# Computational notebook: an antibody Fv against FabG

A tryptophan is the most distinctive residue of this site: a broad aromatic surface at the end of a strand, beside glutamine-rich and acidic helices. The target is 3-oxoacyl-[acyl-carrier-protein] reductase, FabG, from Enterobacteriaceae, an enzyme of bacterial fatty acid synthesis. No binding has been measured here; structures and outcomes alike are computed by a predictive model.

Target sequence: MTERIALVTGGSRGLGKNAALKLADKGVGILLTWNSSQQEALDVVREIEQKGMKAAALQLNVGDVTHFDAFARQVEEKLHEVWQRSSFDYLLNNAGVGLYAPLC

Starting antibody, heavy and light variable domains: VH: QVQLVESGGGVVQPGRSLRLSCAASGFTFSKYAMHWVRQAPGKGLEWVAIIYRSGRFKYYADSVKGRFTISRDNSKNTLHLQMNSLRAEDTAIYYCARPLRETGVPYFYNALGVWGQGTTVTVSS VL: QSVLTQPPSVSEAPRQRVTISCSGSSSNIGNLLVNWYQQFPGKAPKLLIYYNNDRPSGVSDRFSGSKSGTSASLAISGLQSEDEAYYYCAADDSSLNELVFGGGTKLTVL

Predicted complex (target, then binder):
């Protein structure tokens, strides 16, 4: 069975965290974003890993659109390094980011 | 048991090249990102480069970009640093270092849990 | 002129407590995890504290880390002569896209 991967923006706290944890309960691997606290992101990743799913986290400042190309490259890196894949299956845009074309 | 052993250091003139190697044992090398970190005589630690587990992604400190190339051979459990156009300020002990874990958060790669003994590079005229 | 600023040296008597500070910015310590390394003269660095306050196996609970705002601290309680070493803080820096180290602090046990 192929592991599904969800990108969850704003996944280190609040509603995004809850959604990431619920998707992980359903056997979905999680790539989440955080902005100001890597510790909160680490805690969520560890919690997902304890459920038996792979997880990773990336920093994303949703107020700065000039960095979205770099973010897309970082997503590619994480997909390759953690899942050995080039794409994810689901996008949960909890942070309300205007994410353009680079998220394949 | 887990071990990193650097080699290839020496004394060279400015403008010359050296190639450093790091032999890894006691762990699954292909599952870890790997770093080079250097320390000039009497100075602090300076990060040089990282290579991700597959060898596909590489990043360098600004001070060495365009002159140094990090590479790995997962079949031989070796990490390399090709150092070209060497300068006096490249004089240092060069350490290879392994992150604490093979997976996880983006910055898991920067908590360096295993270090080699270092190999000394001296660039002098 | 390290990105992360540490005092060049600190000293304290045996059995006392010492703290070593590490000052940075929001692009590193403020938003990202801090690691600490111990280095004896002539030896390779050793990971002492990672992810702000986690200890690797074999590291005494006399060592602890903390951070507040853009500053981090390493605390060493019950100082012993064997604690004399250099101590480095480290973090990623998201503006430079580099791993950065502090300039190092020499600890002397009086």
């Amino acid at each position: 069975m192929t592991e599904r991967i969800a990108l969850v923006t704003g996944g280190s706290r609040g509603l995004g965290k809850n959604a990431a944890l619920k998707l992980a309960d359903k056997g979905v691997g999680i790539l989440l974003t955080w902005n100001s606290s890597q510790q909160e992101a680490l805690d969520v990743v560890r919690e997902i890993e304890q459920k038996g799913m792979k997880a990773a986290a990336l920093q994303l400042n949703v107020g700065d659109v000039t960095h979205f190309d770099a973010f897309a490259r970082q997503v590619e890196e994480k997909l390759h390094e953690v899942w050995q894949r080039s794409s994810f299956d689901y996008l949960l845009n909890n942070a309300g980011v205007g994410l353009y074309a680079p998220l394949c | 048991q887990v071990q990193l052993v650097e080699s290839g250091g020496g004394v060279v003139q400015p403008g010359r090249s050296l190639r450093l190697s790091c032999a890894a044992s006691g762990f699954t090398f292909s599952k870890y990102a790997m770093h080079w970190v250097r320390q000039a005589p009497g100075k602090g630690l300076e990060w040089v480069a990282i290579i991700y587990r597959s060898g596909r992604f590489k990043y360098y400190a600004d001070s060495v970009k365009g002159r140094f190339t990090i590479s790995r051979d997962n079949s031989k459990n070796t990490l390399h640093l090709q150092m070209n156009s060497l300068r006096a300020e490249d004089t240092a002990i060069y350490y290879c270092a392994r992150p604490l874990r093979e997976t996880g958060v983006p910055y898991f790669y920067n908590a360096l849990g295993v270090w080699g003994q270092g190999t000394t590079v001296t660039v002098s005229s | 002129q390290s990105v992360l600023t540490q005092p060049p040296s600190v000293s304290e008597a045996p059995r006392q407590r010492v703290t070593i500070s590490c000052s940075g910015s929001s692009s590193n310590i403020g938003n990202l995890l801090v690691n600490w390394y111990q280095q004896f003269p002539g030896k390779a660095p050793k990971l002492l504290i990672y992810y702000n306050n986690d200890r690797p196996s074999g590291v005494s609970d006399r060592f602890s880390g903390s951070k507040s705002g853009t500053s981090a601290s390493l605390a060493i309680s019950g100082l012993q002569s064997e604690d004399e070493a250099y101590y480095y803080c480290a973090a990623d820096d998201s503006s430079l896209n580099e791993l950065v180290f502090g300039g190092g602090t020499k600890l002397t046990v009086l």

Residues are numbered sequentially along each chain; H: and L: mark the antibody's chains, and residues without a prefix belong to the target. In the starting model, CDR-H2 lies along the helix carrying E76, E77, H80 and E81. CDR-H3 and the light chain cover W34, Q38, L42 and R46. Each step below is compared with the best design so far, called the reference.

## 1. H:Y107F and L:L32S

The mutations are H:Y107F in CDR-H3 and L:L32S in CDR-L1. Together they are predicted to impair binding severely, so the starting design remains the reference. There, H:Y107 packs against Q38, while L:L32 covers W34 and Q38. The double mutant has no reliably placed interface, so its new contacts cannot be read. One likely factor is that serine, small and polar, offers W34 much less hydrophobic surface than leucine. The separate effect of H:Y107F is unknown.

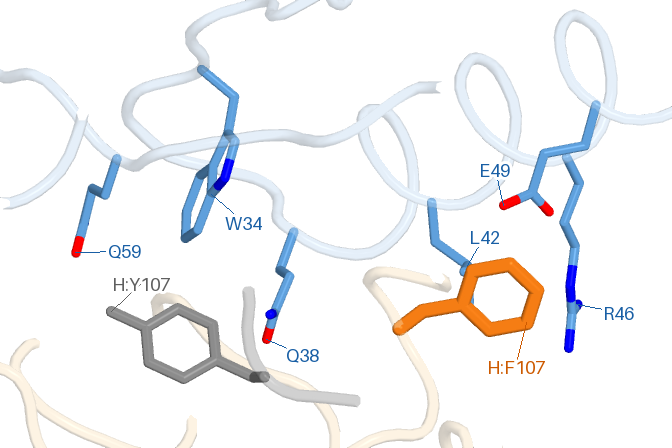
H:Y107F laid onto the earlier design's pose, with the old side chain gray, the new one orange and target residues including W34, Q38 and R46 blue. In every panel, a dashed line is a polar contact in that particular model; the text goes by what most predictions agree on, which may be fewer bonds.

## 2. H:Y109F

The mutation H:Y109F, also in CDR-H3, comes out behind in the prediction, and the reference is unchanged. H:Y109 has no steady contact with the target to begin with, and the mutant's interface is not placed reliably. The change removes only a hydroxyl group, and the contacts do not explain why that should matter.

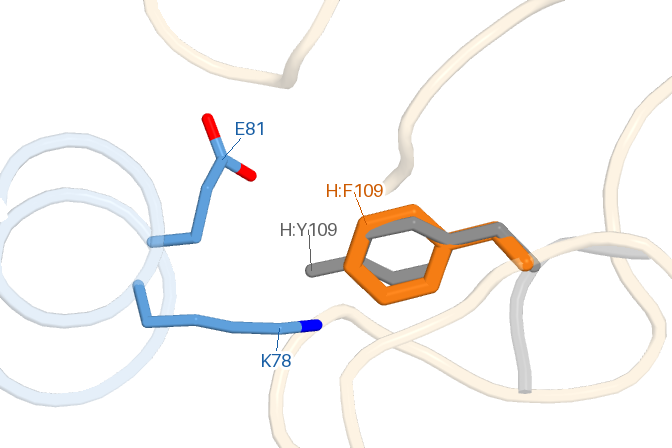
H:Y109F in close-up, with target residues K78 and E81.

## 3. H:Y107L and L:Y50T

This step pairs H:Y107L with L:Y50T, a framework mutation beside CDR-L2. Predicted affinity is essentially level, and the pair is not carried forward. H:Y107 loses its ring packing on Q38, but the backbone of H:L107 now hydrogen-bonds to that glutamine. L:Y50 makes only slight contact with R46, and L:T50 makes none that lasts. Nearby, L:Y51 gains hydrogen bonds to D43 and packing on R46. These gains may offset the lost aromatic contact.

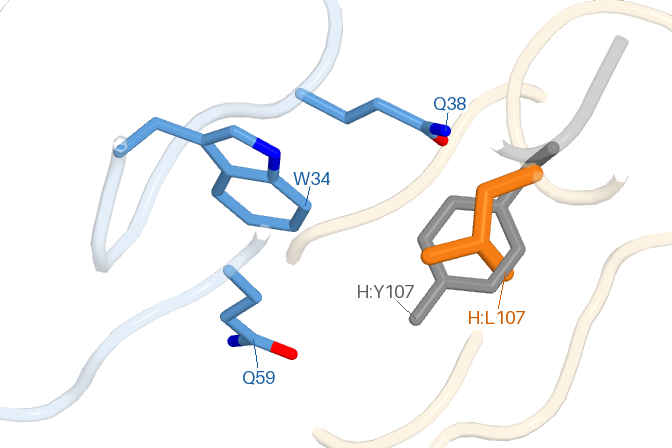
H:Y107L in close-up, with target residues W34, Q38 and Q59.

## 4. H:R53N and H:S54R

Two neighbors in CDR-H2 change: H:R53N and H:S54R. The pair is expected to reduce affinity greatly, and the reference stands. H:R53 packs on E81, its side chain hydrogen-bonds to the E81 backbone, and its own backbone also hydrogen-bonds to E81. H:S54 sits at the edge of the same glutamate. The mutant interface is too uncertain to interpret. Asparagine is shorter and uncharged, so it is probably a poorer partner for an acidic residue; moving the arginine one position along does not make up for it here.

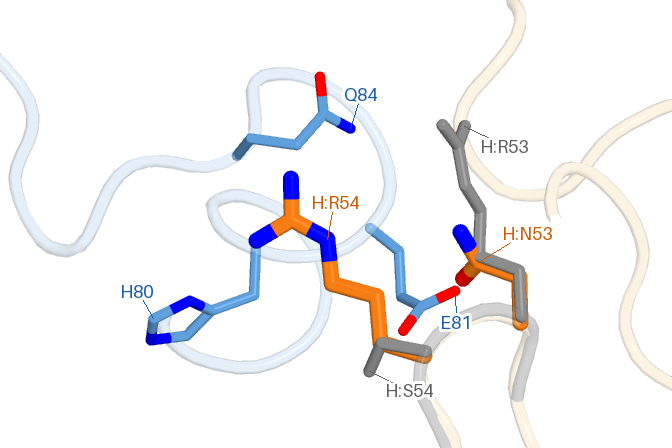
H:R53N and H:S54R laid onto the earlier design's pose, with target residues H80, E81 and Q84.

## 5. H:Y109D and L:L32F

The mutations are H:Y109D and L:L32F. The pair comes out ahead in the prediction and becomes the reference. Position H:109 has no steady target contact before or after. L:L32 packs on W34 and Q38; L:F32 keeps W34 and exchanges Q38 for Q59. H:F108, unchanged itself, also gains packing on A41 and V45. An aromatic ring is a natural partner for tryptophan, which may help, but the two mutations are not tested apart.

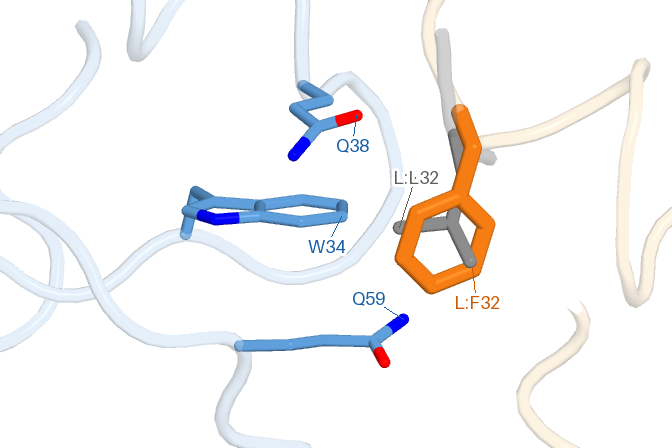
L:L32F in close-up, with target residues W34, Q38 and Q59.

## 6. L:G30A and L:D54N

L:G30A in CDR-L1 is combined with L:D54N in CDR-L2. No clear change in affinity is predicted, so the reference is kept. L:A30 touches S36 as lightly as the glycine does. L:D54 forms a salt bridge with R46, and L:N54, which has no charge, loses it. H:F108 also gives up V45, while H:F57 gains packing on E76. The lost salt bridge may be worth little by itself, or something else in the pair may compensate.

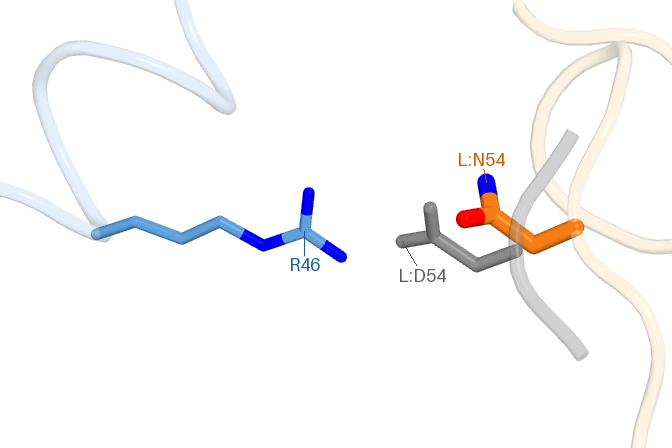
L:D54N in close-up, with target residue R46.

## 7. H:F57Y

The single mutation H:F57Y, in CDR-H2, leaves predicted affinity about where it was and is not adopted. H:F57 packs on E77 and H80; H:Y57 holds both and reaches E81 as well. Elsewhere, H:Y107 gains packing on W34 and Q38, but H:F108 loses Q38 and A41. The added hydroxyl suits this polar helix, yet the gains and losses appear to cancel.

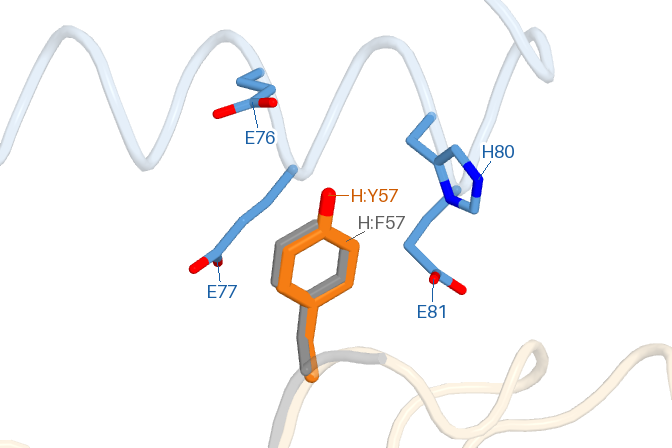
H:F57Y in close-up, with target residues E76, E77, H80 and E81.

## 8. H:R101G

H:R101G removes a charged side chain from CDR-H3. The prediction barely moves, and the reference remains in place. In that reference, H:R101 forms a salt bridge with E49; glycine has no side chain to replace it. H:F108 also loses A41 and V45, while H:F57 gains E76. The salt bridge therefore seems to add little, perhaps because R46, a like charge, lies close by.

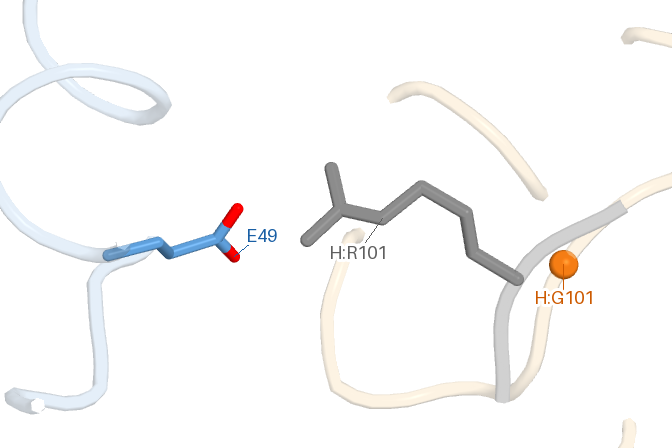
H:R101G in close-up, with target residue E49.

## 9. L:D54E

L:D54E lengthens an acidic side chain in CDR-L2. It is predicted to improve binding and becomes the new reference. The salt bridge with R46 is present before and after, and the listed contacts show no gain; H:F108 even loses its packing on A41. Glutamate keeps the negative charge that suits arginine, and its extra length may let it sit more comfortably, but the contacts alone do not account for the improvement.

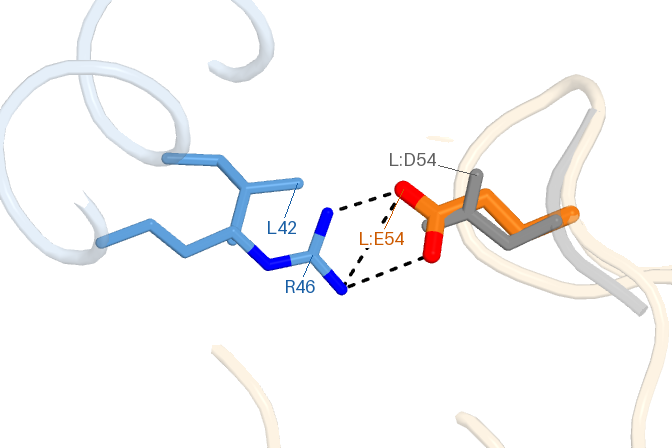
L:D54E in close-up, with target residues L42 and R46.

## 10. H:S54Y and H:Y59S

In CDR-H2, H:S54Y is paired with H:Y59S. Predicted affinity holds steady, and neither mutation is carried forward. H:S54 hydrogen-bonds to E81; H:Y54 instead packs on H80, E81 and Q84 and hydrogen-bonds to Q84. In return, H:Y59 loses both its packing on E77 and its hydrogen bond there, since H:S59 has no steady contact. H:R56 also loses its hydrogen bond to H80. A large aromatic gained at one position probably balances one lost at the other.

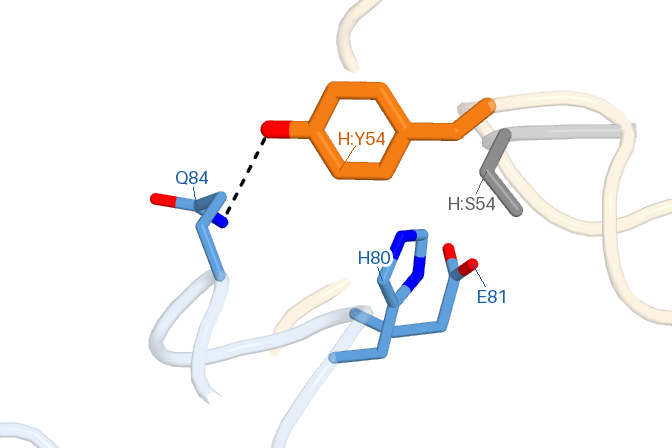
H:S54Y in close-up, with target residues H80, E81 and Q84.

## 11. H:F57Y and H:Y107Q

H:F57Y returns, now with H:Y107Q. This pair is expected to enhance affinity and replaces the reference. Position H:57 packs on E77, H80 and E81 with either residue, and the backbone of H:107 hydrogen-bonds to Q38 with either tyrosine or glutamine. The one listed gain is H:F108 packing on A41. H:F57Y alone made no clear difference in step 7, though against an earlier reference, so H:Y107Q or the combination may matter more. Glutamine is polar, like the Q38 it faces, but the contacts leave the gain largely unexplained.

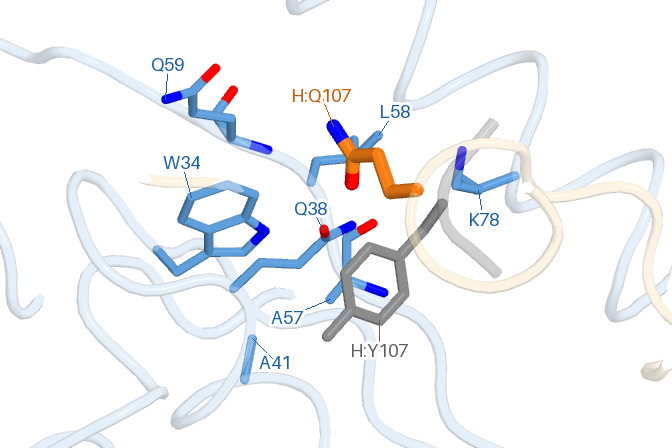
H:Y107Q in close-up, with target residues including W34, Q38, A41 and Q59.

## 12. H:Y52L and H:R101P

H:Y52L in CDR-H2 joins H:R101P in CDR-H3. The outcome is nearly a tie, and the reference is retained. H:L52 packs on E77 and E81 just as the tyrosine does. H:P101 cannot keep the salt bridge with E49, again without a clear penalty. H:Q107 gains V45 while H:F108 loses A41. Hydrophobic bulk may be enough at H:52, whether or not it is aromatic.

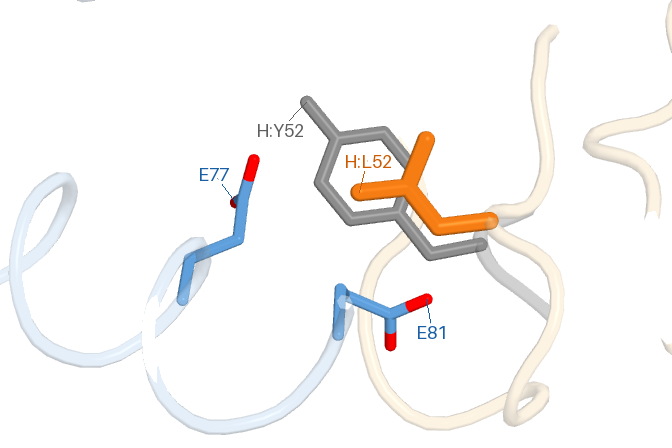
H:Y52L in close-up, with target residues E77 and E81.

## 13. H:S54L and L:Y51H

The mutations are H:S54L and L:Y51H, on opposite sides of the interface. Predicted affinity falls, and the reference is unchanged. H:S54 hydrogen-bonds to E81 through both its backbone and its side chain; H:L54 loses both bonds and packs on H80. L:H51 keeps L42 and exchanges packing on R46 for a hydrogen bond to it. Leucine cannot answer a charged glutamate with a side-chain hydrogen bond, which may explain part of the loss.

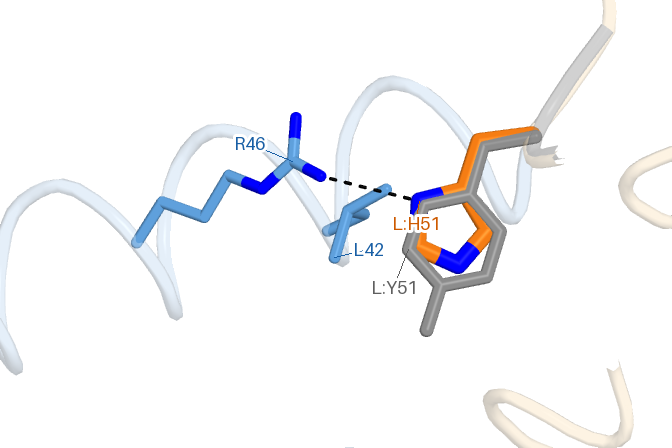
L:Y51H in close-up, with target residues L42 and R46.

## 14. L:Y51T and L:S94Y

L:Y51T in CDR-L2 comes with L:S94Y in CDR-L3. The pair falls far behind in the prediction and is dropped. L:Y51 packs on L42 and R46; the smaller L:T51 reaches only L42. L:Y94 gains packing on Q59, but H:F108 loses A41 and V45, and L:L33 loses L42. The smaller residue at L:51 probably leaves the area around L42 and R46 less well covered, though L:S94Y could share the blame.

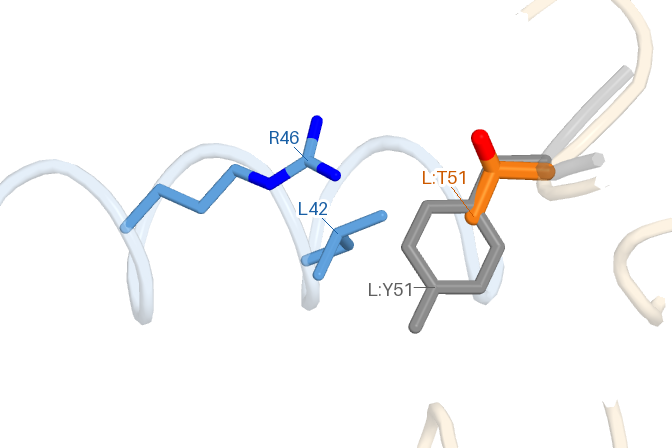
L:Y51T in close-up, with target residues L42 and R46.

## 15. H:S54M and L:E54D

H:S54M is tried with L:E54D, which restores the original aspartate. The pair is predicted to impair binding, and the reference holds. H:M54 packs on E81 but has neither of serine's hydrogen bonds to it. L:D54 still forms the salt bridge with R46. Losing polar contacts beside an acidic residue is a plausible cause, and the shorter acid may add to it; the pair cannot separate them.

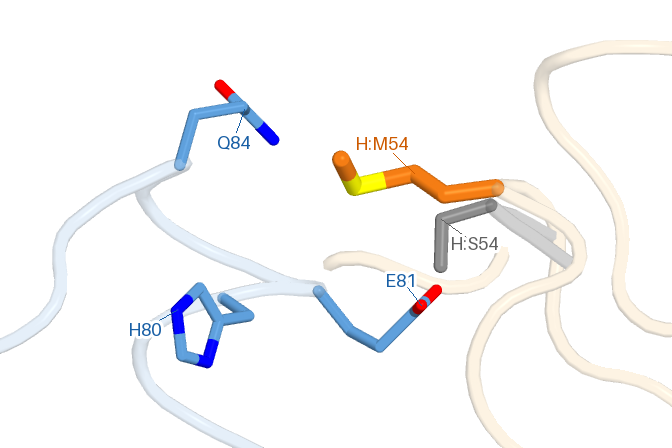
H:S54M in close-up, with target residues H80, E81 and Q84.

## The best design

The best design is the reference set in step 11. It carries H:F57Y, H:Y107Q, H:Y109D, L:L32F and L:D54E, and its predicted affinity is far above that of the start.

Final antibody, heavy and light variable domains: VH: QVQLVESGGGVVQPGRSLRLSCAASGFTFSKYAMHWVRQAPGKGLEWVAIIYRSGRYKYYADSVKGRFTISRDNSKNTLHLQMNSLRAEDTAIYYCARPLRETGVPQFDNALGVWGQGTTVTVSS VL: QSVLTQPPSVSEAPRQRVTISCSGSSSNIGNFLVNWYQQFPGKAPKLLIYYNNERPSGVSDRFSGSKSGTSASLAISGLQSEDEAYYYCAADDSSLNELVFGGGTKLTVL

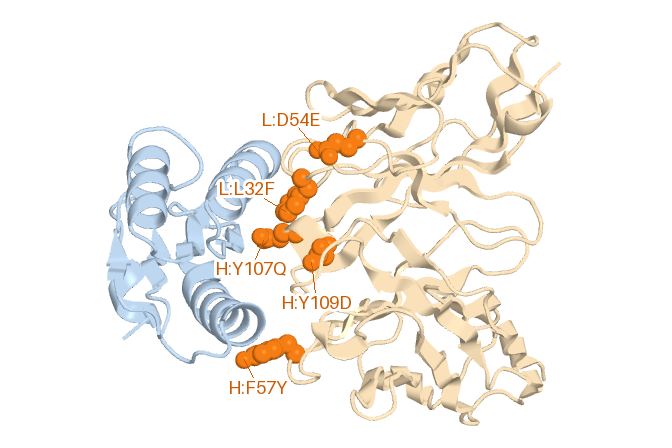
The whole final complex, with the target pale blue, the binder pale orange and the side chains that differ from the start shown as orange spheres.

## What this target wants from a binder

The predictions favor a CDR-H2 that meets the acidic helix with polar and positively charged groups. H:R53 and H:S54 both engage E81, and H:Y57 and H:Y59 cover E77. Replacing H:S54 with leucine or methionine accompanies a loss each time, always beside a second mutation; tyrosine there is tolerated, even alongside the loss of H:Y59.

Around W34, the predictions favor a large hydrophobic side chain at L:32, with phenylalanine in the best design and serine in a much weaker pair. H:F108 fills the patch formed by A41, L42, V45 and A57. L:Y51 covers L42 and R46, and both replacements tried there accompany losses, the smaller threonine the larger one. For R46, an acid at L:54 is favored, with glutamate ahead of aspartate in the one direct test.

H:107 accepts leucine or glutamine without apparent harm, and its backbone can hold Q38 in both cases. The salt bridge from H:R101 to E49 looks dispensable. What the predictions advise against is greasy, unbranched or branched, side chains facing E81, loss of the arginine at H:53, and small residues where W34 or L42 needs cover.